Mutating a nanobody against a bacterial PepSY domain protein

Target, a bacterial PepSY domain-containing protein: MRSMHNVKERIMSLLKISRLFAITSLGLVSAAAFADPTCTIEPESSWIPFEQAQQQVEDMGYKIKVFKITKTSCYELYGHDQEGKRVEIYFNPTNMEKVKEEKDG

Starting nanobody, numbered sequentially along its chain: QLQLVESGGGLVQAGGSLRLSCTASGSTSSMGWFRQGPGKEREFVAVIRVDDGKIYYVDSVKGRFTISRDNAKNTLYLQMNSLKSEDTAVYYCAAADPGLYHEVYWGKGTRVTVSS

Structure prediction before any mutation:
């Protein structure tokens, strides 16, 4: 079955299977950082202010459970869309365009 | 897919100058410079927004560094004057593409060492 990346055995094969852990890898923290998108390279002084961004999200019809700034320069929404489906959306804070969206169902 | 190639790093005495270049292989919505000093996290240095030319700098480089862009060559520059030992870092070019998801691309970096 799936094989070649059979989790239990691969754990010691230090090939560059890398993902986890490449032995000589020094970028372990980097791997976690790469899980979230980077939404802009512009500094916060150029972003739509947080409270204004939150209002825009509500005006789009989302029901907010959590709205926050990520370490990768995004505004991140956890909430529900107009159909009541759970959503997680990362917005570019300079213009509120969606960079990444996950939705139930 | 968007490729960024930096050049211009090197060793320079404090008070000296260097000019970094970064050529992009395609269209960008913004381009900028970040740096990572020894034992530090990558930090923002400067950015230029391509469509309206707005420029932002981190406070520690204002008045000493100048970002500019040659539109015809699709090349970003960072003129670094009055260099200090604290400017020692690997400098990375970054760009956001203007596509649907505004992906951010990074160069491999160019090393700047400022000696006393």
């Amino acid at each position: 079955m799936r094989s070649m990346h059979n989790v239990k055995e691969r754990i010691m094969s230090l090939l560059k299977i890398s993902r986890l852990f490449a032995i000589t890898s020094l970028g372990l923290v980097s791997a976690a950082a790469f899980a979230d998108p980077t939404c802009t390279i512009e500094p916060e002084s150029s972003w739509i202010p947080f409270e204004q961004a939150q209002q825009q999200v509500e005006d789009m019809g989302y029901k907010i459970k959590v709205f926050k700034i990520t370490k990768t320069s995004c505004y991140e929404l956890y909430g529900h869309d107009q159909e009541g489906k759970r959503v997680e959306i990362y917005f570019n804070p300079t213009n509120m365009e969606k960079v990444k969206e996950e939705k139930d169902g | 897919q968007l490729q960024l190639v930096e050049s211009g790093g090197g060793l320079v005495q404090a008070g000296g100058s260097l000019r970094l270049s970064c050529t992009a292989s395609g269209s960008t919505s913004s381009m900028g410079w970040f740096r990572q000093g020894p034992g530090k996290e990558r930090e923002f240095v400067a950015v230029i927004r391509v469509d309206d030319g707005k420029i932002y700098y981190v406070d520690s480089v204002k008045g000493r560094f100048t970002i500019s862009r040659d539109n015809a060559k699709n090349t970003l520059y960072l003129q670094m004057n009055s260099l200090k030992s604290e400017d020692t870092a690997v400098y990375y070019c970054a760009a956001a593409d203007p596509g649907l998801y505004h992906e951010v691309y990074w160069g491999k970096g160019t090393r700047v060492t400022v000696s006393s």

All structures and effects on binding described here were computational predictions, and none was measured.

The first step was V104A, and the binder's predicted affinity was preserved. The valine had rested against target T38 and I41, whereas the shorter alanine reached only T38. Its contact with I41 therefore seemed dispensable, but removing it brought no gain, and the starting design remained the template for further mutation.

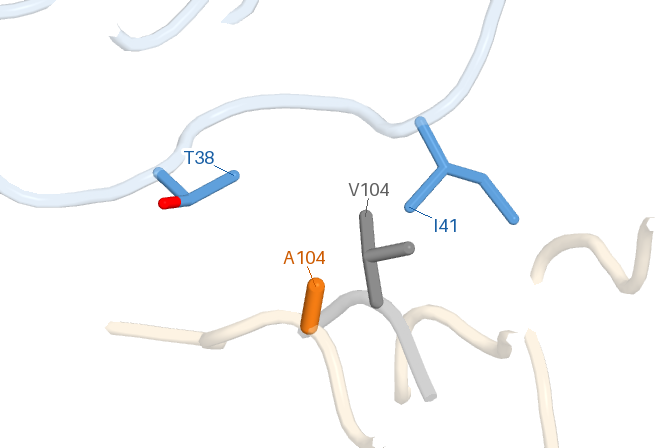
V104A beside target T38 and I41, with the old side chain gray, the new one orange and target residues blue. Throughout, dashed lines are the polar contacts of just the one model drawn; the description keeps to bonds found in a majority of the models.

With G32A, the binder was predicted to hold the target less firmly. The glycine had only grazed target I41, yet adding a methyl group left the complex without a reliable modelled arrangement. The position may have lacked room for a side chain, or needed a backbone shape that glycine adopts easily. The template kept G32.

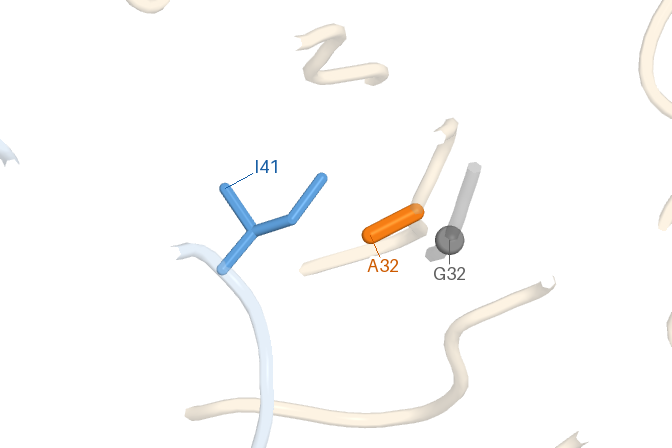
G32A beside target I41.

In the R49Y/Y56F/V104A variant, the computed bond with the target was far weaker than in the template, which was retained. Binder R49 had formed a salt bridge with target E42, and binder Y56 had lain against target P43 and S46. The variant could not be placed with confidence. Since V104A alone had been harmless, suspicion fell on the lost charge at 49 or the lost hydroxyl at 56.

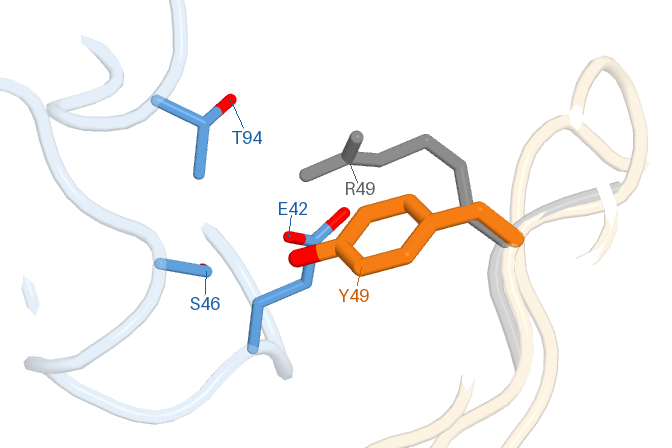
R49Y, laid onto the earlier pose, with target E42, S46 and T94.

When M31I was made, predicted affinity climbed, and the variant became the template. Methionine and isoleucine both merely brushed target I41, so the contacts did not explain the gain. A branched, less flexible side chain may have steadied this part of the binder.

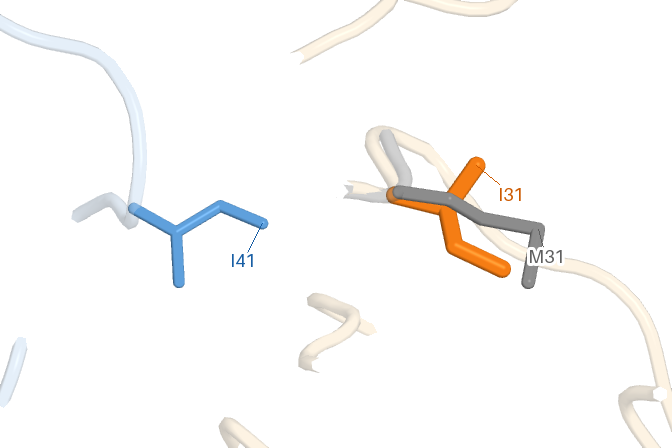
M31I near target I41, with the old binder laid onto the new pose.

With I31M/H102Q/E103N, the modelled binder held the target about as firmly, and the template was unchanged. Binder H102 had hydrogen-bonded to target E97 and leaned on V99, while glutamine made only glancing contact with target T38, C39 and N92. Binder position 103 had no steady partner in either form. Because the helpful isoleucine was also removed, the other two mutations may have compensated, and the bond to E97 appeared inessential.

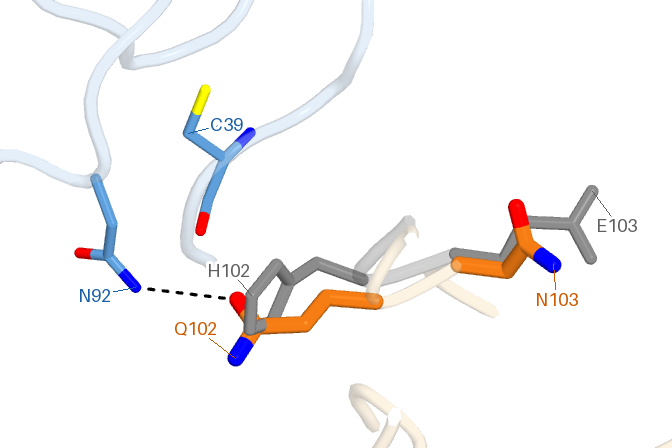
H102Q and E103N near target C39 and N92, overlaid on the new pose.

In the I31M/A96T/H102R variant, predicted binding was weaker than in the template, and the binder shifted on the target. Arginine gave up the histidine's contacts with target E97 and V99 and only skimmed C39, N92 and N95, forming no salt bridge despite its charge. Threonine at binder position 96 lost the alanine's faint contact with target I41. These effects could not be separated from the removal of I31, and none of the mutations was kept.

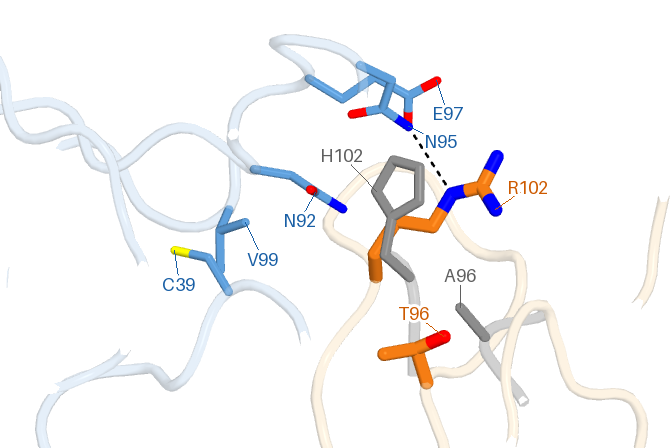
H102R and A96T with target C39, N92, N95, E97 and V99.

When G32F/V47I/R49Y was introduced, computed affinity fell steeply, and no dependable pose emerged. Phenylalanine put a ring where even alanine had been unfavorable. Isoleucine enlarged a binder valine already fitted against target I41 and E42, and tyrosine removed the charge that paired with E42. Any of these could have done the damage, and the template stood.

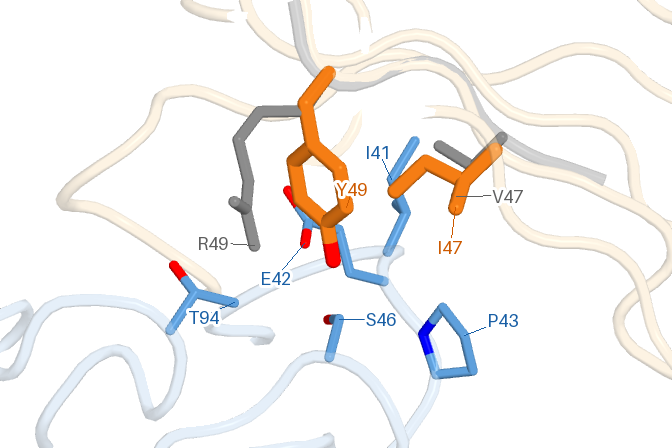
R49Y and V47I, laid onto the earlier pose, with target I41, E42, P43, S46 and T94.

With S29Y/I55T/A96T, the binder was predicted to hold the target more firmly, and all three mutations entered the template. Binder S29 had lacked a steady partner, but the longer tyrosine lay against target N95 and hydrogen-bonded to both T94 and N95. A ring tipped with a hydroxyl is well suited to such a polar loop. Binder T96 lightly touched target T40 and I41, while position 55 stayed out of contact.

Elsewhere, binder S30 gained packing and a hydrogen bond with target E42, and binder R49 bonded to the backbone of target S46, although binder H102 lost its bond to target E97. The tyrosine was the most visible change, but it was not tested alone.

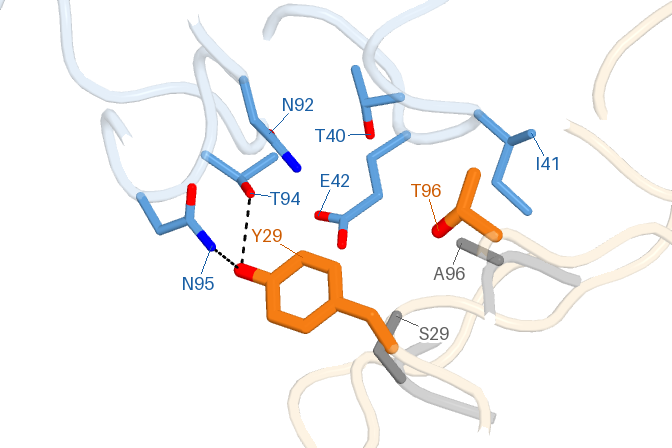
S29Y and A96T with target T40, I41, E42, N92, T94 and N95.

In the Y56I/H102F/V104L variant, the modelled bond was about as strong as in the template, although the binder sat differently. Its F102 lay against target P37 and V99 and made a backbone hydrogen bond with T38. In exchange, binder I56 lost the tyrosine's hold on target P43 and S46, and L104 no longer reached target I41. Binder Y29 switched its hydrogen bonding to target N92, binder D51 bonded to target N95, and binder S30 lost its bond to target E42. Gains and losses apparently balanced, and the template was retained.

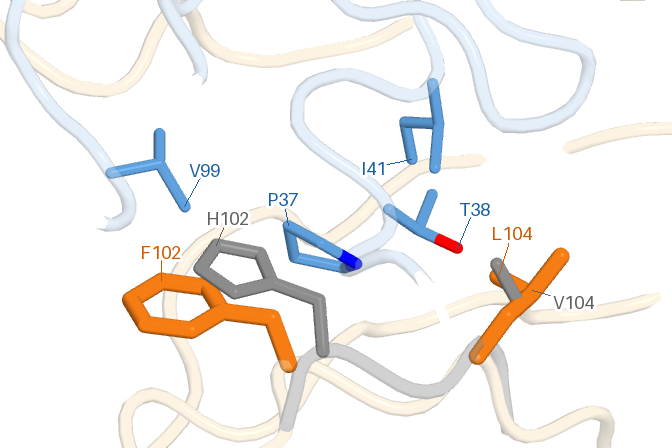
H102F and V104L with target P37, T38, I41 and V99, overlaid on the new pose.

When R49V/A95M/L100D was made, predicted affinity dropped sharply, and the binder's placement became uncertain. Valine could supply neither the arginine's salt bridge to target E42 nor its hydrogen bond to S46. Methionine added bulk near target I41, and aspartate put a charge where leucine had grazed target K98 and V99. The loss of R49 was a plausible cause, though not an isolated one, and the variant was set aside.

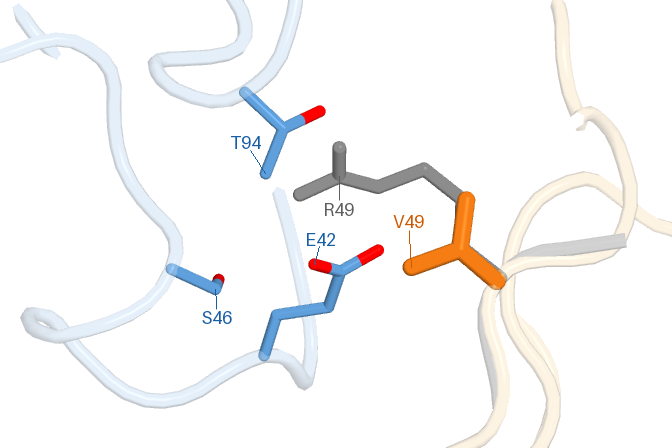
R49V, laid onto the earlier pose, with target E42, S46 and T94.

With V47E/A95I/V104I, the binder was computed to hold the target far less firmly, and it had no trustworthy pose. Binder V47 had offered a nonpolar surface to target I41 and E42. A glutamate there would probably be partly buried beside another negative charge, a costly arrangement. The two isoleucines also added bulk near target I41 and may have contributed. The template stayed as it was.

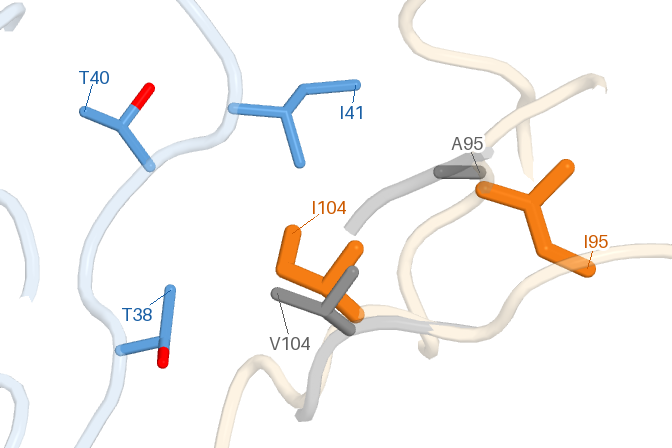
V104I and A95I, laid onto the earlier pose, with target T38, T40 and I41.

In the Y29S/I31M/T96A variant, the predicted bond was far weaker than in the template. These reversions restored the starting sequence except for T55. Serine lost the tyrosine's contacts with target T94 and N95, the binder moved, and the links from binder S30 to target E42 and from binder R49 to target S46 disappeared. The result supported Y29, I31 and T96 as a group, and the template kept them.

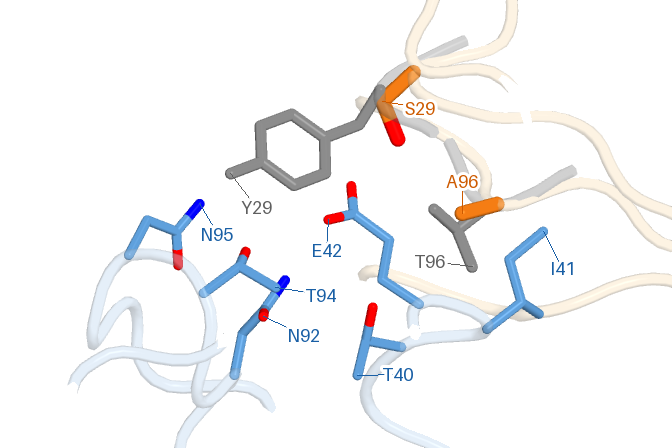
Y29S and T96A with target T40, I41, E42, N92, T94 and N95.

When I31M/T96L/Y101R was introduced, modelled affinity fell a long way. Binder L96 settled against target T38 and T40, R101 brushed target P37, and H102 gained a backbone bond with target T38. However, the hydrogen bonds from binder Y29 to target T94 and N95, and from binder S30 to target E42, were lost. The new contacts apparently could not make up for these losses and the removal of I31, and nothing was carried forward.

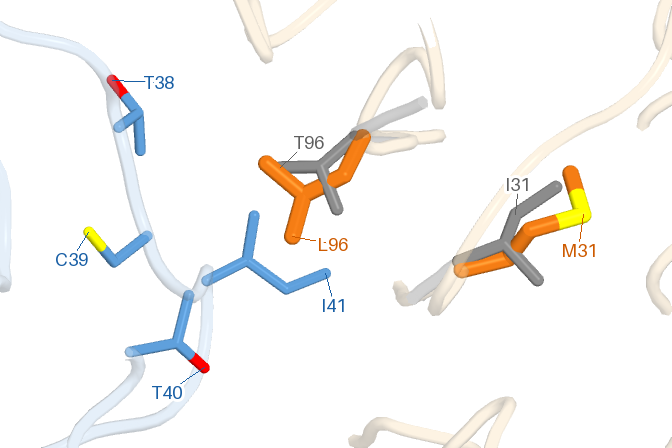
T96L and I31M with target T38, C39, T40 and I41, overlaid on the new pose.

With S30N, the binder was predicted to hold the target much less firmly and could no longer be positioned reliably. The serine had nestled against target I41 and E42 while hydrogen-bonding to E42. Asparagine can also donate a hydrogen bond, but its larger amide probably did not fit the same space or geometry. S30 stayed in the template.

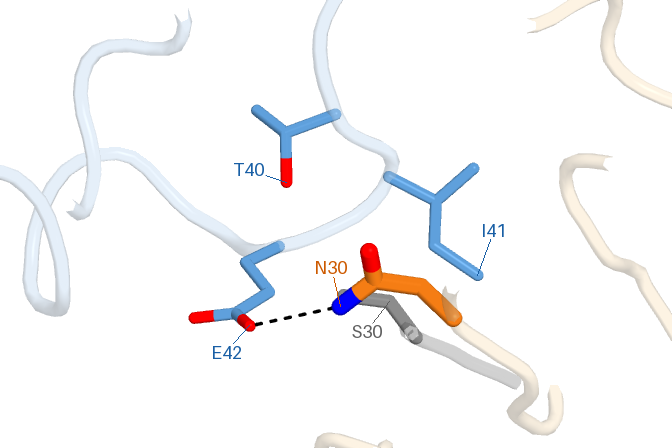
S30N beside target T40, I41 and E42.

In the D51S/P98A/E103N variant, the computed bond was stronger than in the template, which it replaced. None of these binder positions steadily touched the target before or after, and the only new contact was closer packing of binder T96 on target T40. Removing two negative charges may have eased the approach to a site bearing E42 and E97, or replacing proline may have let the binder's loop relax. The contacts did not settle the question.

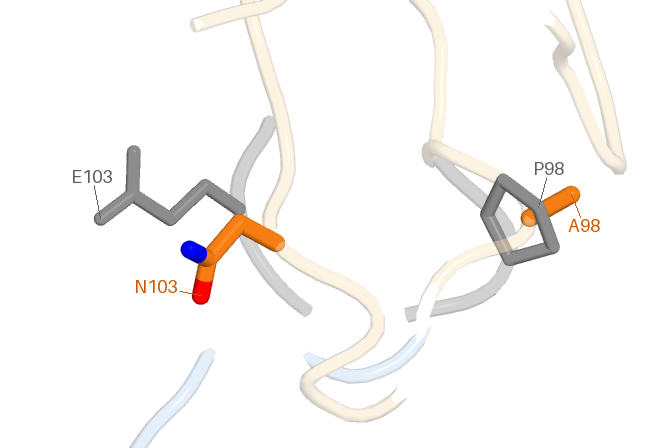
E103N and P98A, with no target residue close enough to be drawn.

When Y29L/R49V/V104I was made, predicted affinity declined steeply, and the pose changed. Leucine lost the tyrosine's bonds to target T94 and N95. Valine still touched target E42, but without the salt bridge or the bond to S46. Packing also lapsed between binder V47 and target E42, and between binder T96 and target T40. Binder I104 added contact with T40, and H102 bonded to target E97 again, but these seemed poor substitutes. The template was kept.

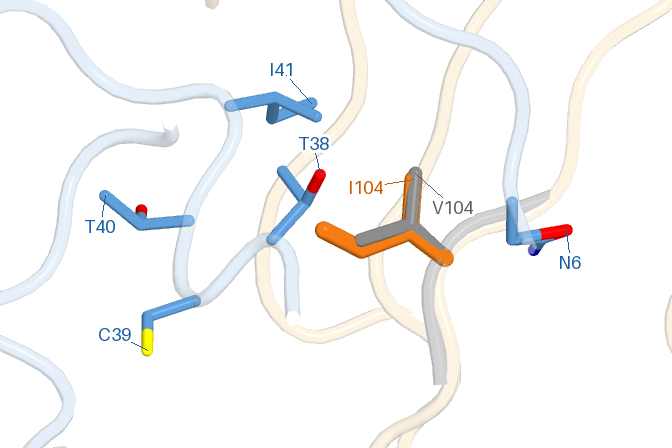
V104I with target N6, T38, C39, T40 and I41, overlaid on the new pose.

With V47D/T96N/V104Y, the modelled binder held the target far less firmly, with no convincing pose, and the mutations were discarded. Aspartate, like glutamate earlier, brought a negative charge to the position facing target I41 and E42. Asparagine replaced the threonine that had met target T40, and tyrosine may have crowded target T38 and I41. The acid was a likely contributor, but its share was unknown.

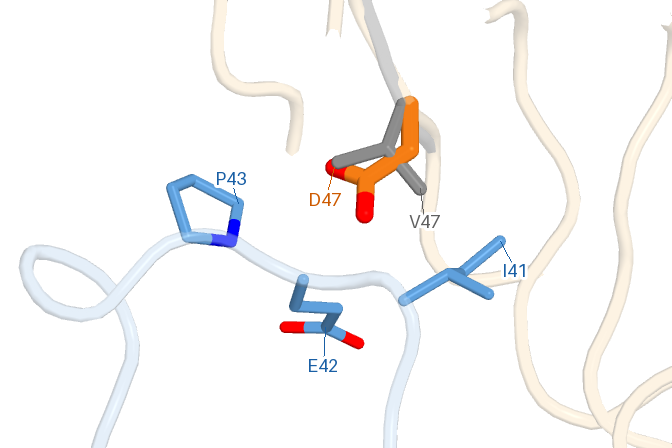
V47D, laid onto the earlier pose, with target I41, E42 and P43.

The best design overall carried S29Y/M31I/D51S/I55T/A96T/P98A/E103N. It was predicted to bind far better than the starting nanobody, with moderate confidence in the modelled interface.

Final sequence: QLQLVESGGGLVQAGGSLRLSCTASGSTYSIGWFRQGPGKEREFVAVIRVSDGKTYYVDSVKGRFTISRDNAKNTLYLQMNSLKSEDTAVYYCAATDAGLYHNVYWGKGTRVTVSS

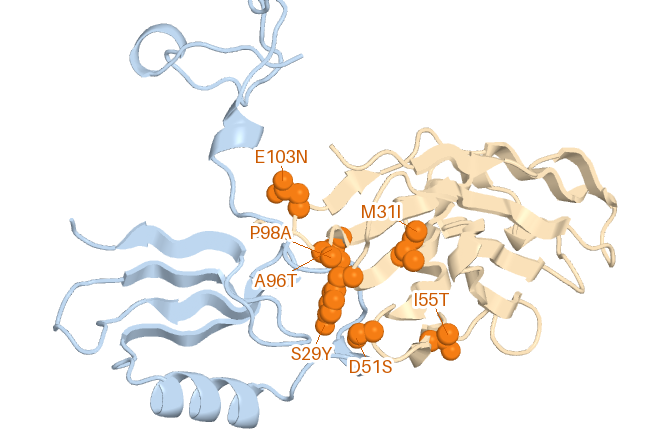
The final complex, with the target pale blue, the binder pale orange and side chains that differ from the start as orange spheres.

The predictions favored a binder that surrounded the target's I41, E42 and P43 loop with nonpolar surface and well-placed polar groups. Binder F34, V47, A94 and V104 gathered around target I41, while the rings of F44 and Y56 met target P43. Target E42 was best served by a small hydroxyl at binder position 30 and a long, positive arginine at 49, which also reached the backbone of target S46. Binder Y29 extended the interface to target T94 and N95, and binder T96 covered target T40. Isoleucine at 31 helped despite minimal contact, as did S51/A98/N103 together, whereas position 102 accepted glutamine or phenylalanine in combination with other mutations, and 104 accepted alanine.

The predictions disfavored enlarging binder S30 or G32, each shown by a single mutation. They also disfavored every variant that replaced R49 or Y29 or put an acid at 47, although those mutations always came with others. Extra packing near target T38 and T40 brought no predicted gain when it came with the loss of polar contacts to E42, T94 and N95.